Fitting a Minibinder to a HEAT Repeat Protein

A binder for this HEAT repeat domain-containing protein faces a mixed chemical problem. The site scatters aliphatic side chains and aromatic rings among charges and exposed backbone, so greasy surface must be covered without stranding polar groups.

The target sequence is: MPTKDKPRDPVDQMLKSKNILERMDAVDILQRRGDKEKILELIYSESWHLRQKAQEALISFGESIIEMVRPLLNEKFWYVRSAAINILGELGDTESFSKIKTFLKEKNETVRNSAALTLIKLLKKDDKLKEQLDKDERILIENILKNLKEFELLEVLRTE

The starting binder, of 71 residues, is: QIDADNLSRREFLEFVQAFADGKLTKEQIKQFSPASIQDYIDQHFEPDEDGKYDEKNEEYKLLKKFLKAVQ

Computed backbone of the complex, before any changes:
Amino acid sequence: MPTKDKPRDPVDQMLKSKNILERMDAVDILQRRGDKEKILELIYSESWHLRQKAQEALISFGESIIEMVRPLLNEKFWYVRSAAINILGELGDTESFSKIKTFLKEKNETVRNSAALTLIKLLKKDDKLKEQLDKDERILIENILKNLKEFELLEVLRTE
Amino acid sequence: QIDADNLSRREFLEFVQAFADGKLTKEQIKQFSPASIQDYIDQHFEPDEDGKYDEKNEEYKLLKKFLKAVQ
């Protein structure tokens, strides 16, 4: 009777290391292997450094990762939603513009900030998206940018 | 004096890990700028929905210990 034991991946032990550097090295290994699904799982990690490293690695895959990341916009954990917003912004996913606008009113400040900054990145890629912003949304983005002291980014919102 | 802002993330974390392992002397620890460590914390750790850092997070706790040792 055949058995189907899955071999243990040595990276799994590295990801659990008490050594922050070894955990981050594991992400580099996954990135070189193209293990997109395993890296995506690290967005849920309790480790801030693993989440940040995973976000960077997902961005490095380019547009091929966009469809895997979009569903994370609907996740219940705010830090997963924030990571998804940031990744999609870096990759220029203009199709997410309407969904990302809805995060301008989120309770979590980090999510609101990520949304505003990402909407600016998308506007830089496709200026016509300005037509999708109503007055209240423009004011929300402007106030967030001012609070972040990102005064130069306000120019992206100028209508003329 | 060692300014964390002048180190790469990996270089800084090498010192943080050495601190965690008990491998830094008090003199080495005192070489760090407390302000630069606080800036690292503020740039890399996100508060929860209530604006509070997760004080139970092991990475956050380690960095706060390092900051206190420098001060």
């Amino acid at each position: 009777m055949p058995t189907k034991d899955k071999p243990r991946d040595p990276v799994d032990q590295m990801l659990k290391s008490k050594n922050i550097l070894e955990r981050m090295d594991a992400v580099d290994i996954l990135q070189r292997r193209g293990d997109k699904e395993k890296i995506l799982e690290l967005i849920y990690s309790e480790s801030w450094h693993l989440r940040q490293k995973a976000q960077e690695a997902l961005i490095s895959f380019g547009e091929s990762i966009i469809e895997m990341v979009r569903p994370l916009l609907n996740e219940k954990f705010w830090y997963v939603r924030s990571a998804a917003i940031n990744i999609l912004g870096e990759l220029g996913d203009t199709e997410s513009f309407s969904k990302i606008k809805t995060f301008l009113k989120e309770k979590n400040e980090t999510v609101r900030n990520s949304a505003a900054l990402t909407l600016i990145k998308l506007l830089k890629k496709d200026d016509k998206l300005k037509e999708q912003l109503d007055k209240d949304e423009r004011i929300l983005i402007e106030n967030i940018l001012k609070n972040l002291k990102e005064f130069e980014l306000l120019e992206v919102l100028r209508t003329e | 004096q060692i300014d964390a802002d002048n180190l790469s993330r990996r270089e800084f974390l090498e010192f943080v890990q050495a601190f965690a392992d008990g491998k830094l002397t008090k003199e080495q620890i005192k070489q760090f700028s407390p302000a630069s460590i606080q800036d690292y914390i503020d740039q890399h750790f996100e508060p929860d929905e209530d604006g509070k850092y997760d004080e139970k997070n092991e990475e956050y706790k380690l960095l706060k210990k390092f900051l206190k040792a420098v001060q």

All structures here are computed, and the effect of each sequence change is inferred from prediction rather than measured. Each mutant is built on the template, meaning the best design so far, and compared with it. Residues belong to the binder unless labelled as the target's.

The first mutant is Arg9Asp/Glu49Phe/Leu63Tyr. Arg9, in helix 1, touches target Met24 and pairs with target Glu56, but lies near the like charge of target Lys53. Loop residue Glu49 rests on target Trp78 and Asn108, while Leu63, in helix 4, grazes target His49. As far as predicted binding goes, the combination is beneficial and becomes the template. Asp9 makes no steady contact, Phe49 rests on target Asn108, and Tyr63 hydrogen-bonds to target His49, replacing Tyr40 and Glu59 in that role. The Pro47 backbone gains a hydrogen bond to target Thr110. That bond or relief of repulsion may help, but the swaps cannot be separated.

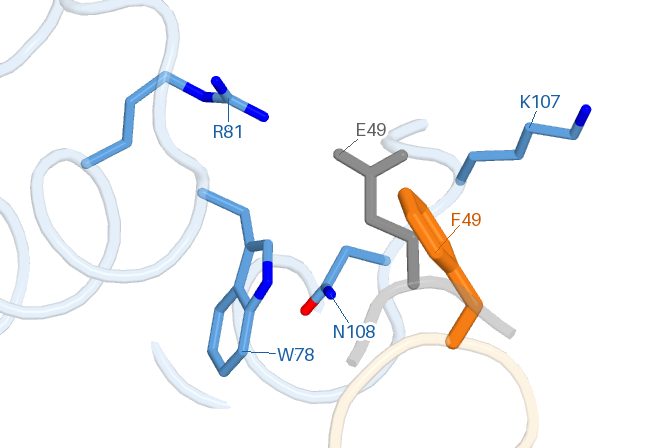
Glu49Phe near target Trp78, Arg81, Lys107 and Asn108, with the old side chain gray, the new one orange and target residues blue. Dashes in these pictures mark polar contacts in a single prediction; some don't hold up in repeat predictions, and the text doesn't count them.

Leu13Phe/Glu59Asp/Tyr63Phe alters three neighbors of target His49. Leu13, in helix 1, also covers target Ile20. Glu59, in helix 4, pairs with target Arg23 and hydrogen-bonds to target Ser47 and the backbone of target Trp48 and His49. The predicted result is a large loss relative to the template. No reliable pose emerges, so contacts cannot identify the cause.

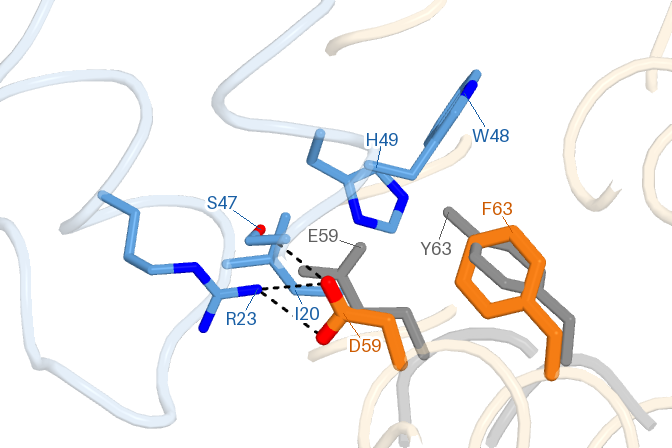
Glu59Asp and Tyr63Phe beside target Arg23, Ser47, Trp48 and His49.

In Phe45Tyr/Asn57Asp/Leu62Arg, loop residue Phe45 starts against target Trp48 and His49, loop residue Asn57 bonds to the backbone of target Glu46, and Leu62 skims target Ile20. Modelled binding is diminished. Tyr45 keeps only target Trp48, while Asp57 and Arg62 bond to the backbones of target Trp48 and Lys18, respectively. The binder shifts, breaking the hydrogen bonds from Gln17 to target Ile20 and from Pro47 to target Thr110, which probably outweighs the gains.

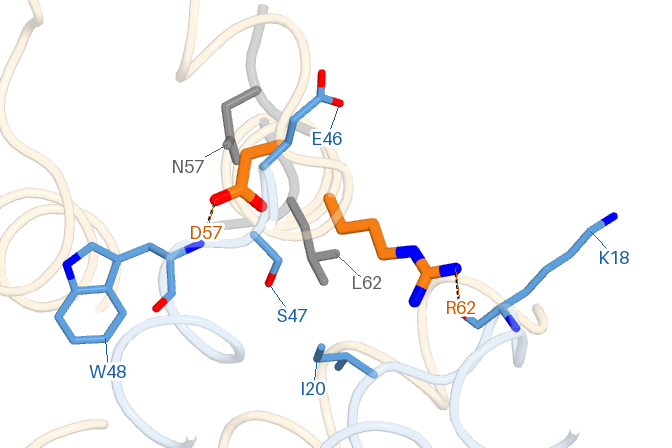
Asn57Asp and Leu62Arg with target Lys18, Ile20, Glu46 and Trp48.

Pro47Leu/Asp48Asn/Phe49Asp rewrites the loop where Pro47 bonds to target Thr110, Asp48 brushes target Trp78 and Asn108, and Phe49 lies on that asparagine. For predicted binding the set is beneficial, and it is carried forward. Asp49 and the backbones of Leu47 and Asn48 now hydrogen-bond to target Asn108, and Asn48 lies against target Trp78. The target's exposed amide plausibly suits polar partners better than a phenyl ring.

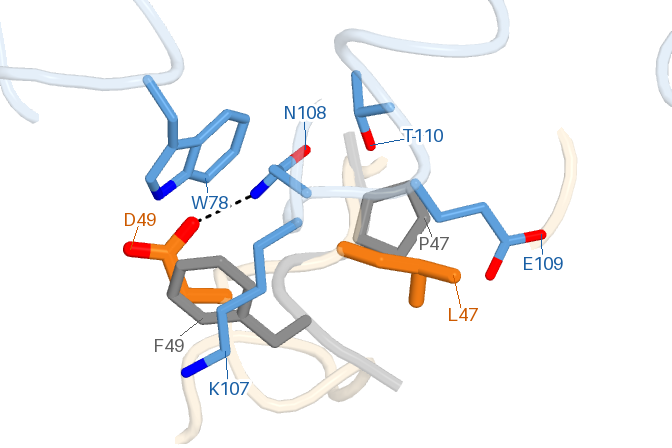
Pro47Leu and Phe49Asp facing target Trp78, Asn108 and Thr110.

Phe45His/Leu47Val/Asp49Asn acts on the same loop, where Phe45 meets target Trp48, and Leu47 and Asp49 make the bonds just described. The computed result is a loss against the template. His45 has no stable contact, Val47 gives up target Thr110, and Asn49 trades its hydrogen bond for a touch on target Lys107. Losing both ring packing and polar anchors likely loosens the loop.

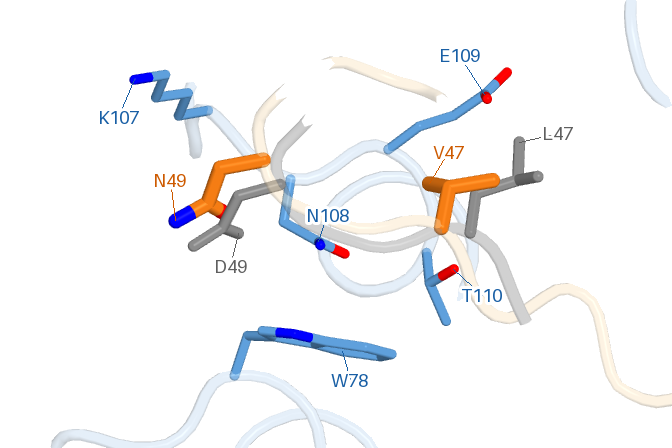
Leu47Val and Asp49Asn near target Lys107, Asn108 and Thr110.

Next comes Arg10Met/Phe45Val/Glu46Asp. Arg10, in helix 1, covers target Leu21 and pairs with target Asp25. Phe45 meets target Trp48, and Glu46 lies against target Trp48, Trp78 and Thr110 while pairing with target Arg51. Expected binding is greatly diminished. Met10 and Val45 hardly reach the target, and Asp46 keeps only target Arg51 and Trp78. Leu47 also releases target Thr110. Poorer coverage of the tryptophans is a likely cause, and the surviving salt bridge does not compensate.

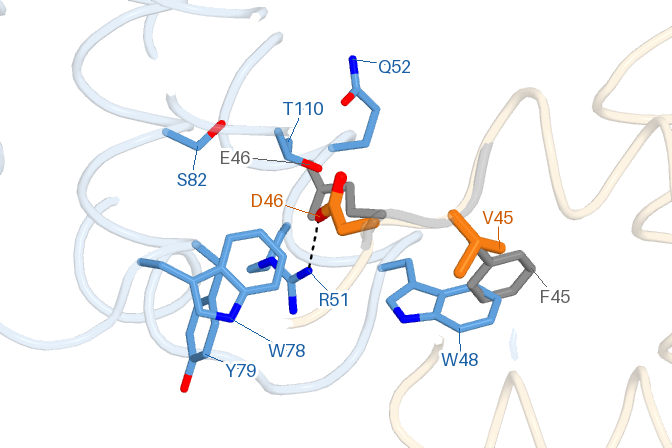
Glu46Asp and Phe45Val beside target Trp48, Arg51, Trp78 and Thr110.

In Leu13Phe/Asn48Gln/Asp49Asn, the outgoing leucine spans target Ile20, Leu21, Met24 and His49, while both loop residues bond to target Asn108. As far as modelled binding goes, the swaps are detrimental. Phe13 leaves target Ile20 and Leu21 and reaches target Trp48. Gln48 makes only glancing contact, and Asn49 turns to target Glu109. Both the aliphatic patch and the loop appear to fit less well.

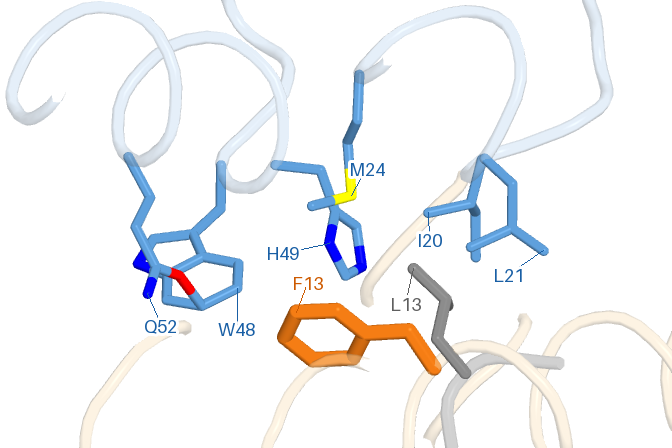
Leu13Phe among target Ile20, Leu21, Met24, Trp48 and His49.

Leu13Ile/His44Thr/Glu59Lys changes that same leucine, the helix 3 histidine that contacts and bonds to target Trp48, and the glutamate paired with target Arg23. The prediction is a large loss, with no dependable pose. A plausible cause is that lysine brings positive charge toward target Arg23 and cannot accept hydrogen bonds from the target's backbone.

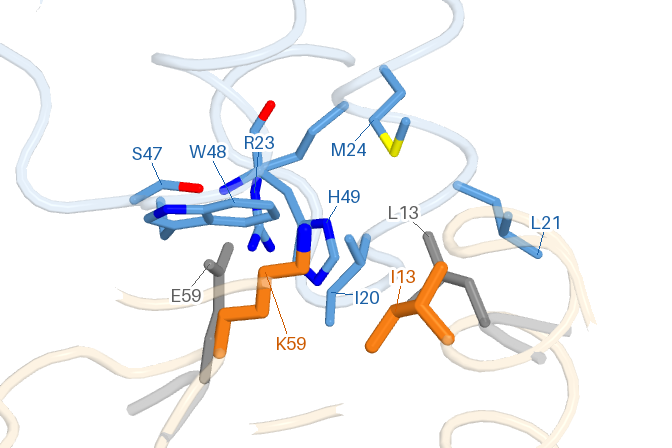
Glu59Lys and Leu13Ile, laid onto the template's pose, near target Ile20, Arg23, Ser47 and His49.

Arg10His/Leu47Lys/Glu59Tyr replaces the partners of target Asp25, Thr110 and Arg23, respectively. Computed binding is sharply diminished, and the binder again finds no convincing placement. A bulky, neutral tyrosine is probably a poor substitute for the carboxylate at 59, though the other swaps may contribute.

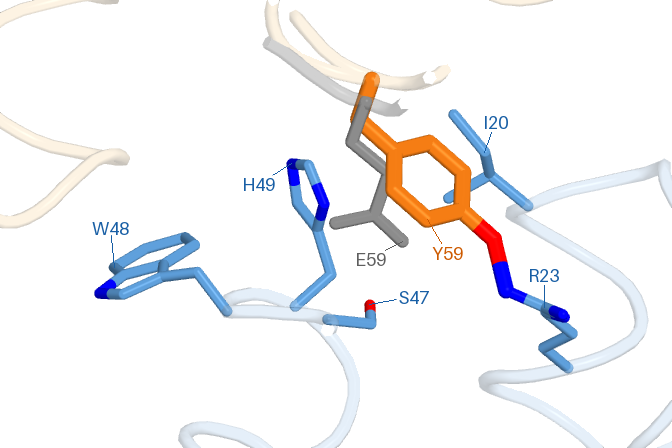
Glu59Tyr beside target Arg23, Ser47, Trp48 and His49.

Leu13Trp/His44Asp/Tyr63Gln alters the leucine on the target's aliphatic patch, the histidine on target Trp48 and the tyrosine on target His49. For predicted binding, the set is strongly detrimental. Trp13 bonds to target His49 but abandons target Leu21 and Met24. Asp44 preserves the histidine's contacts, Gln63 makes none consistently, and Glu46 loses its salt bridge. The indole may be too large for its place, although the contacts hardly explain so steep a fall.

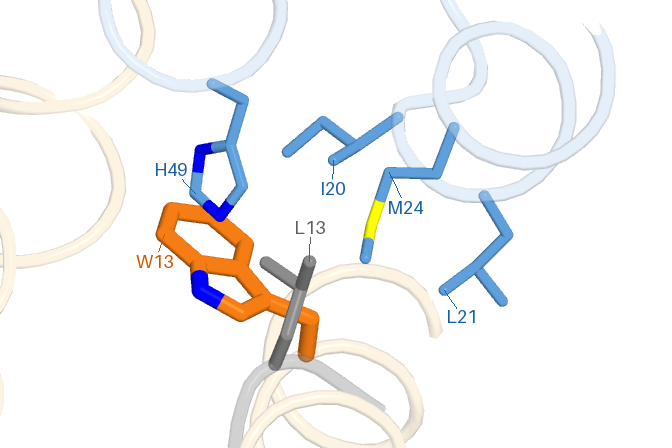
Leu13Trp with target Ile20, Leu21, Met24 and His49.

In Arg10Gln/Leu47Phe/Asp49Tyr, the arginine starts paired with target Asp25, and the loop residues bond to target Asn108 and, for Leu47, Thr110. The modelled result is a large loss. All three replacements merely graze the target, and Asn48 leaves target Trp78. The collapse of the loop's hydrogen bonds is the likeliest explanation.

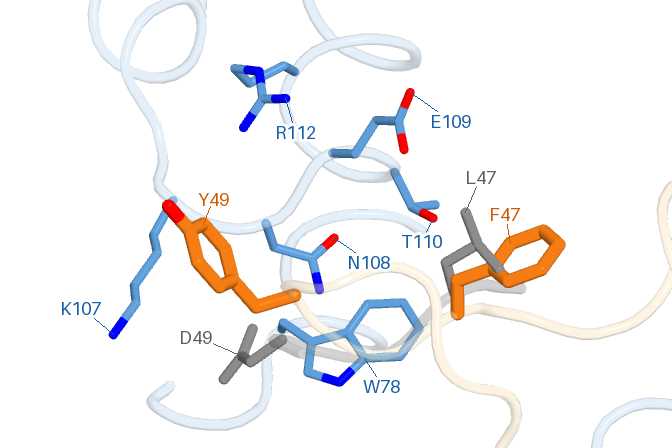
Asp49Tyr and Leu47Phe near target Trp78, Lys107, Asn108 and Thr110.

Asp9Ile/Asn57Asp/Glu59Asp changes a residue without steady contacts, the asparagine bonded to the backbone of target Glu46, and the glutamate bridging target Arg23 and Ser47. Predicted binding is enhanced, and this mutant becomes the template. Ile9 brushes target His49. Asp57 pairs with target Arg51 and bonds to the backbone of target Trp48, while Glu58 forms a backbone hydrogen bond with target Glu46. Asp59 loses its salt bridge but retains its hydrogen bonds, suggesting that these matter more. Both aspartates appeared in earlier losing mutants, so a poor combination need not condemn each swap.

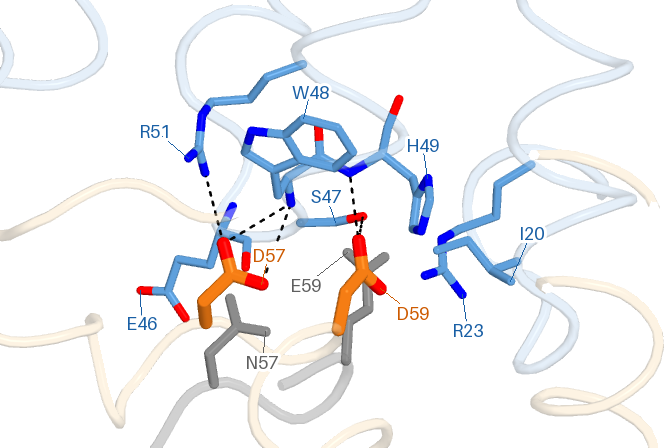
Glu59Asp and Asn57Asp around target Arg23, Ser47, Trp48 and Arg51.

Ile9Val/Leu13Asn/Asp57Asn alters the light touch on target His49, the cover over the aliphatic patch and the partner of target Arg51. Its effect on expected binding is detrimental. Val9 skims target Met24, and Asn13 bonds to target His49 but keeps only Ile20 of the target's patch. Asn57 returns to the backbone of target Glu46. Lost hydrophobic cover and the missing salt bridge could each be responsible.

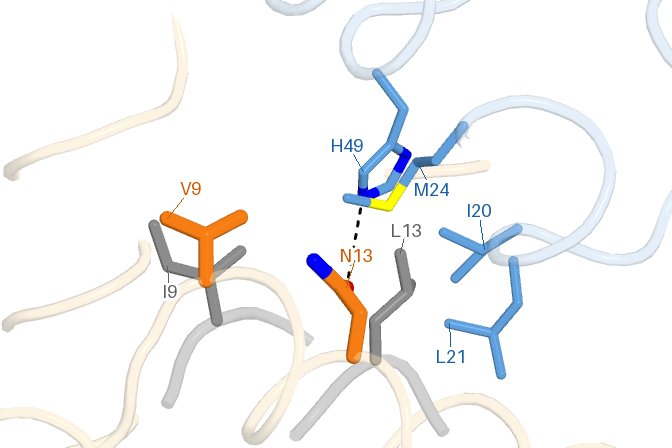
Leu13Asn and Ile9Val near target Ile20, Leu21, Met24 and His49.

Ser8Thr/Phe15Tyr/Ile29Val involves loop, helix 1 and helix 2 positions that lack steady target contacts. The computed result is near parity, and the template stays. The replacements make no lasting contact either, as might be expected of conservative swaps outside the interface.

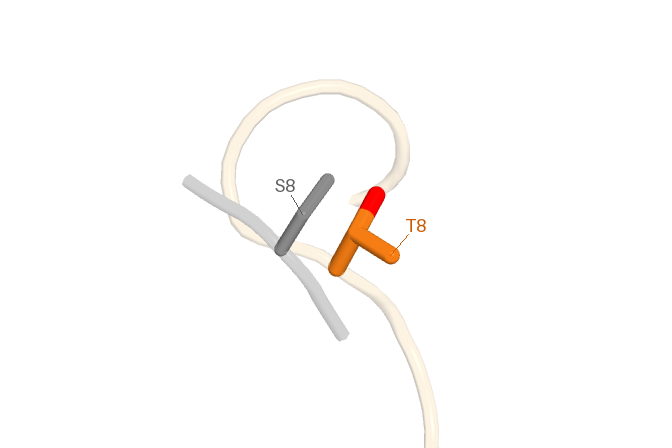
Ser8Thr, with no target residue close enough to draw.

In Arg10Gln/Leu47Tyr/Glu58Ser, Arg10 starts paired with target Asp25, Leu47 bonds to target Asn108 and Thr110, and Glu58 bonds to target Glu46 despite their like charges. Modelled binding is essentially unaffected, so the template is retained. Gln10 loses the salt bridge, but Tyr47 still bonds to target Thr110 and Ser58 to target Glu46. Backbone bonds can evidently survive a change of side chain, and the salt bridge is either dispensable or offset by reduced repulsion.

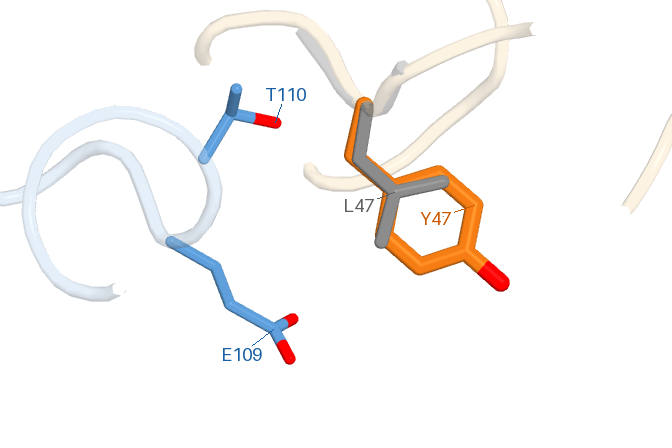
Leu47Tyr beside target Glu109 and Thr110.

Asn6Lys/Glu46Pro/Tyr63Ala replaces a loop residue with no steady contact, the glutamate lying on target Trp48, Trp78 and Thr110 and pairing with target Arg51, and the tyrosine bonded to target His49. As far as predicted binding goes, the set is beneficial and is kept. Pro46 preserves the packing without the salt bridge, and its rigid ring may steady the loop. Lys6 and Ala63 make no stable contact, but Tyr40, Phe45 and Asp59 take up target His49, perhaps using the room that Tyr63 vacates.

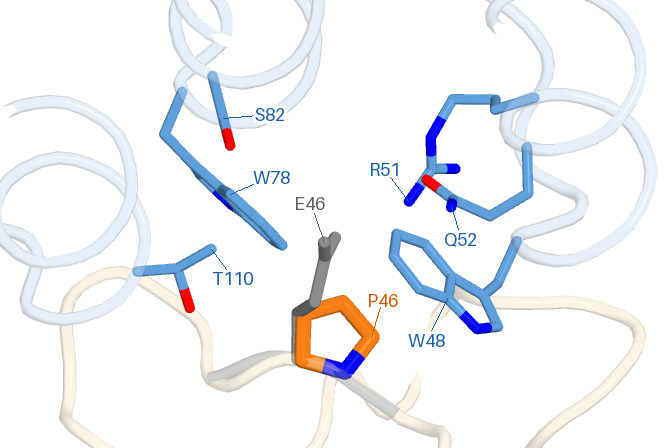
Glu46Pro among target Trp48, Arg51, Trp78 and Thr110.

This mutant is the best overall, with a confidently modelled interface and much better predicted binding than the start.

Its sequence is: QIDADKLSIREFLEFVQAFADGKLTKEQIKQFSPASIQDYIDQHFPLNDDGKYDEKDEDYKLAKKFLKAVQ

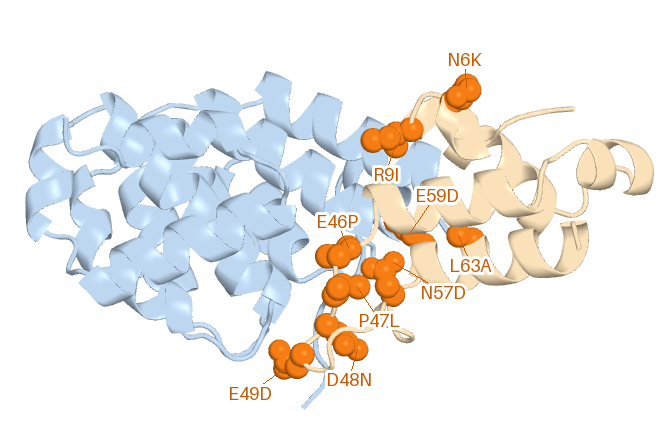
The final complex, with the target pale blue, the binder pale orange and side chains that differ from the start as orange spheres.

The predictions favor a binder that covers the target's aliphatic patch with Leu13, flanked by Glu14 and Gln17, and meets target Trp48 and His49 with Phe45 and Tyr40. They favor Pro46 against the target's tryptophans, a backbone bond from position 47 to target Thr110, and small polar Asn48 and Asp49 beside target Asn108. Carboxylates suit positions 57 and 59, where they engage target Arg51, Ser47 and the nearby backbone. Positions 10 and 58 appear more forgiving, and 63 can be small. Although no swap was tested alone, the predictions argue against replacing Leu13 or Phe45, placing a basic or aromatic residue at 59, or disturbing the loop's hold on target Thr110.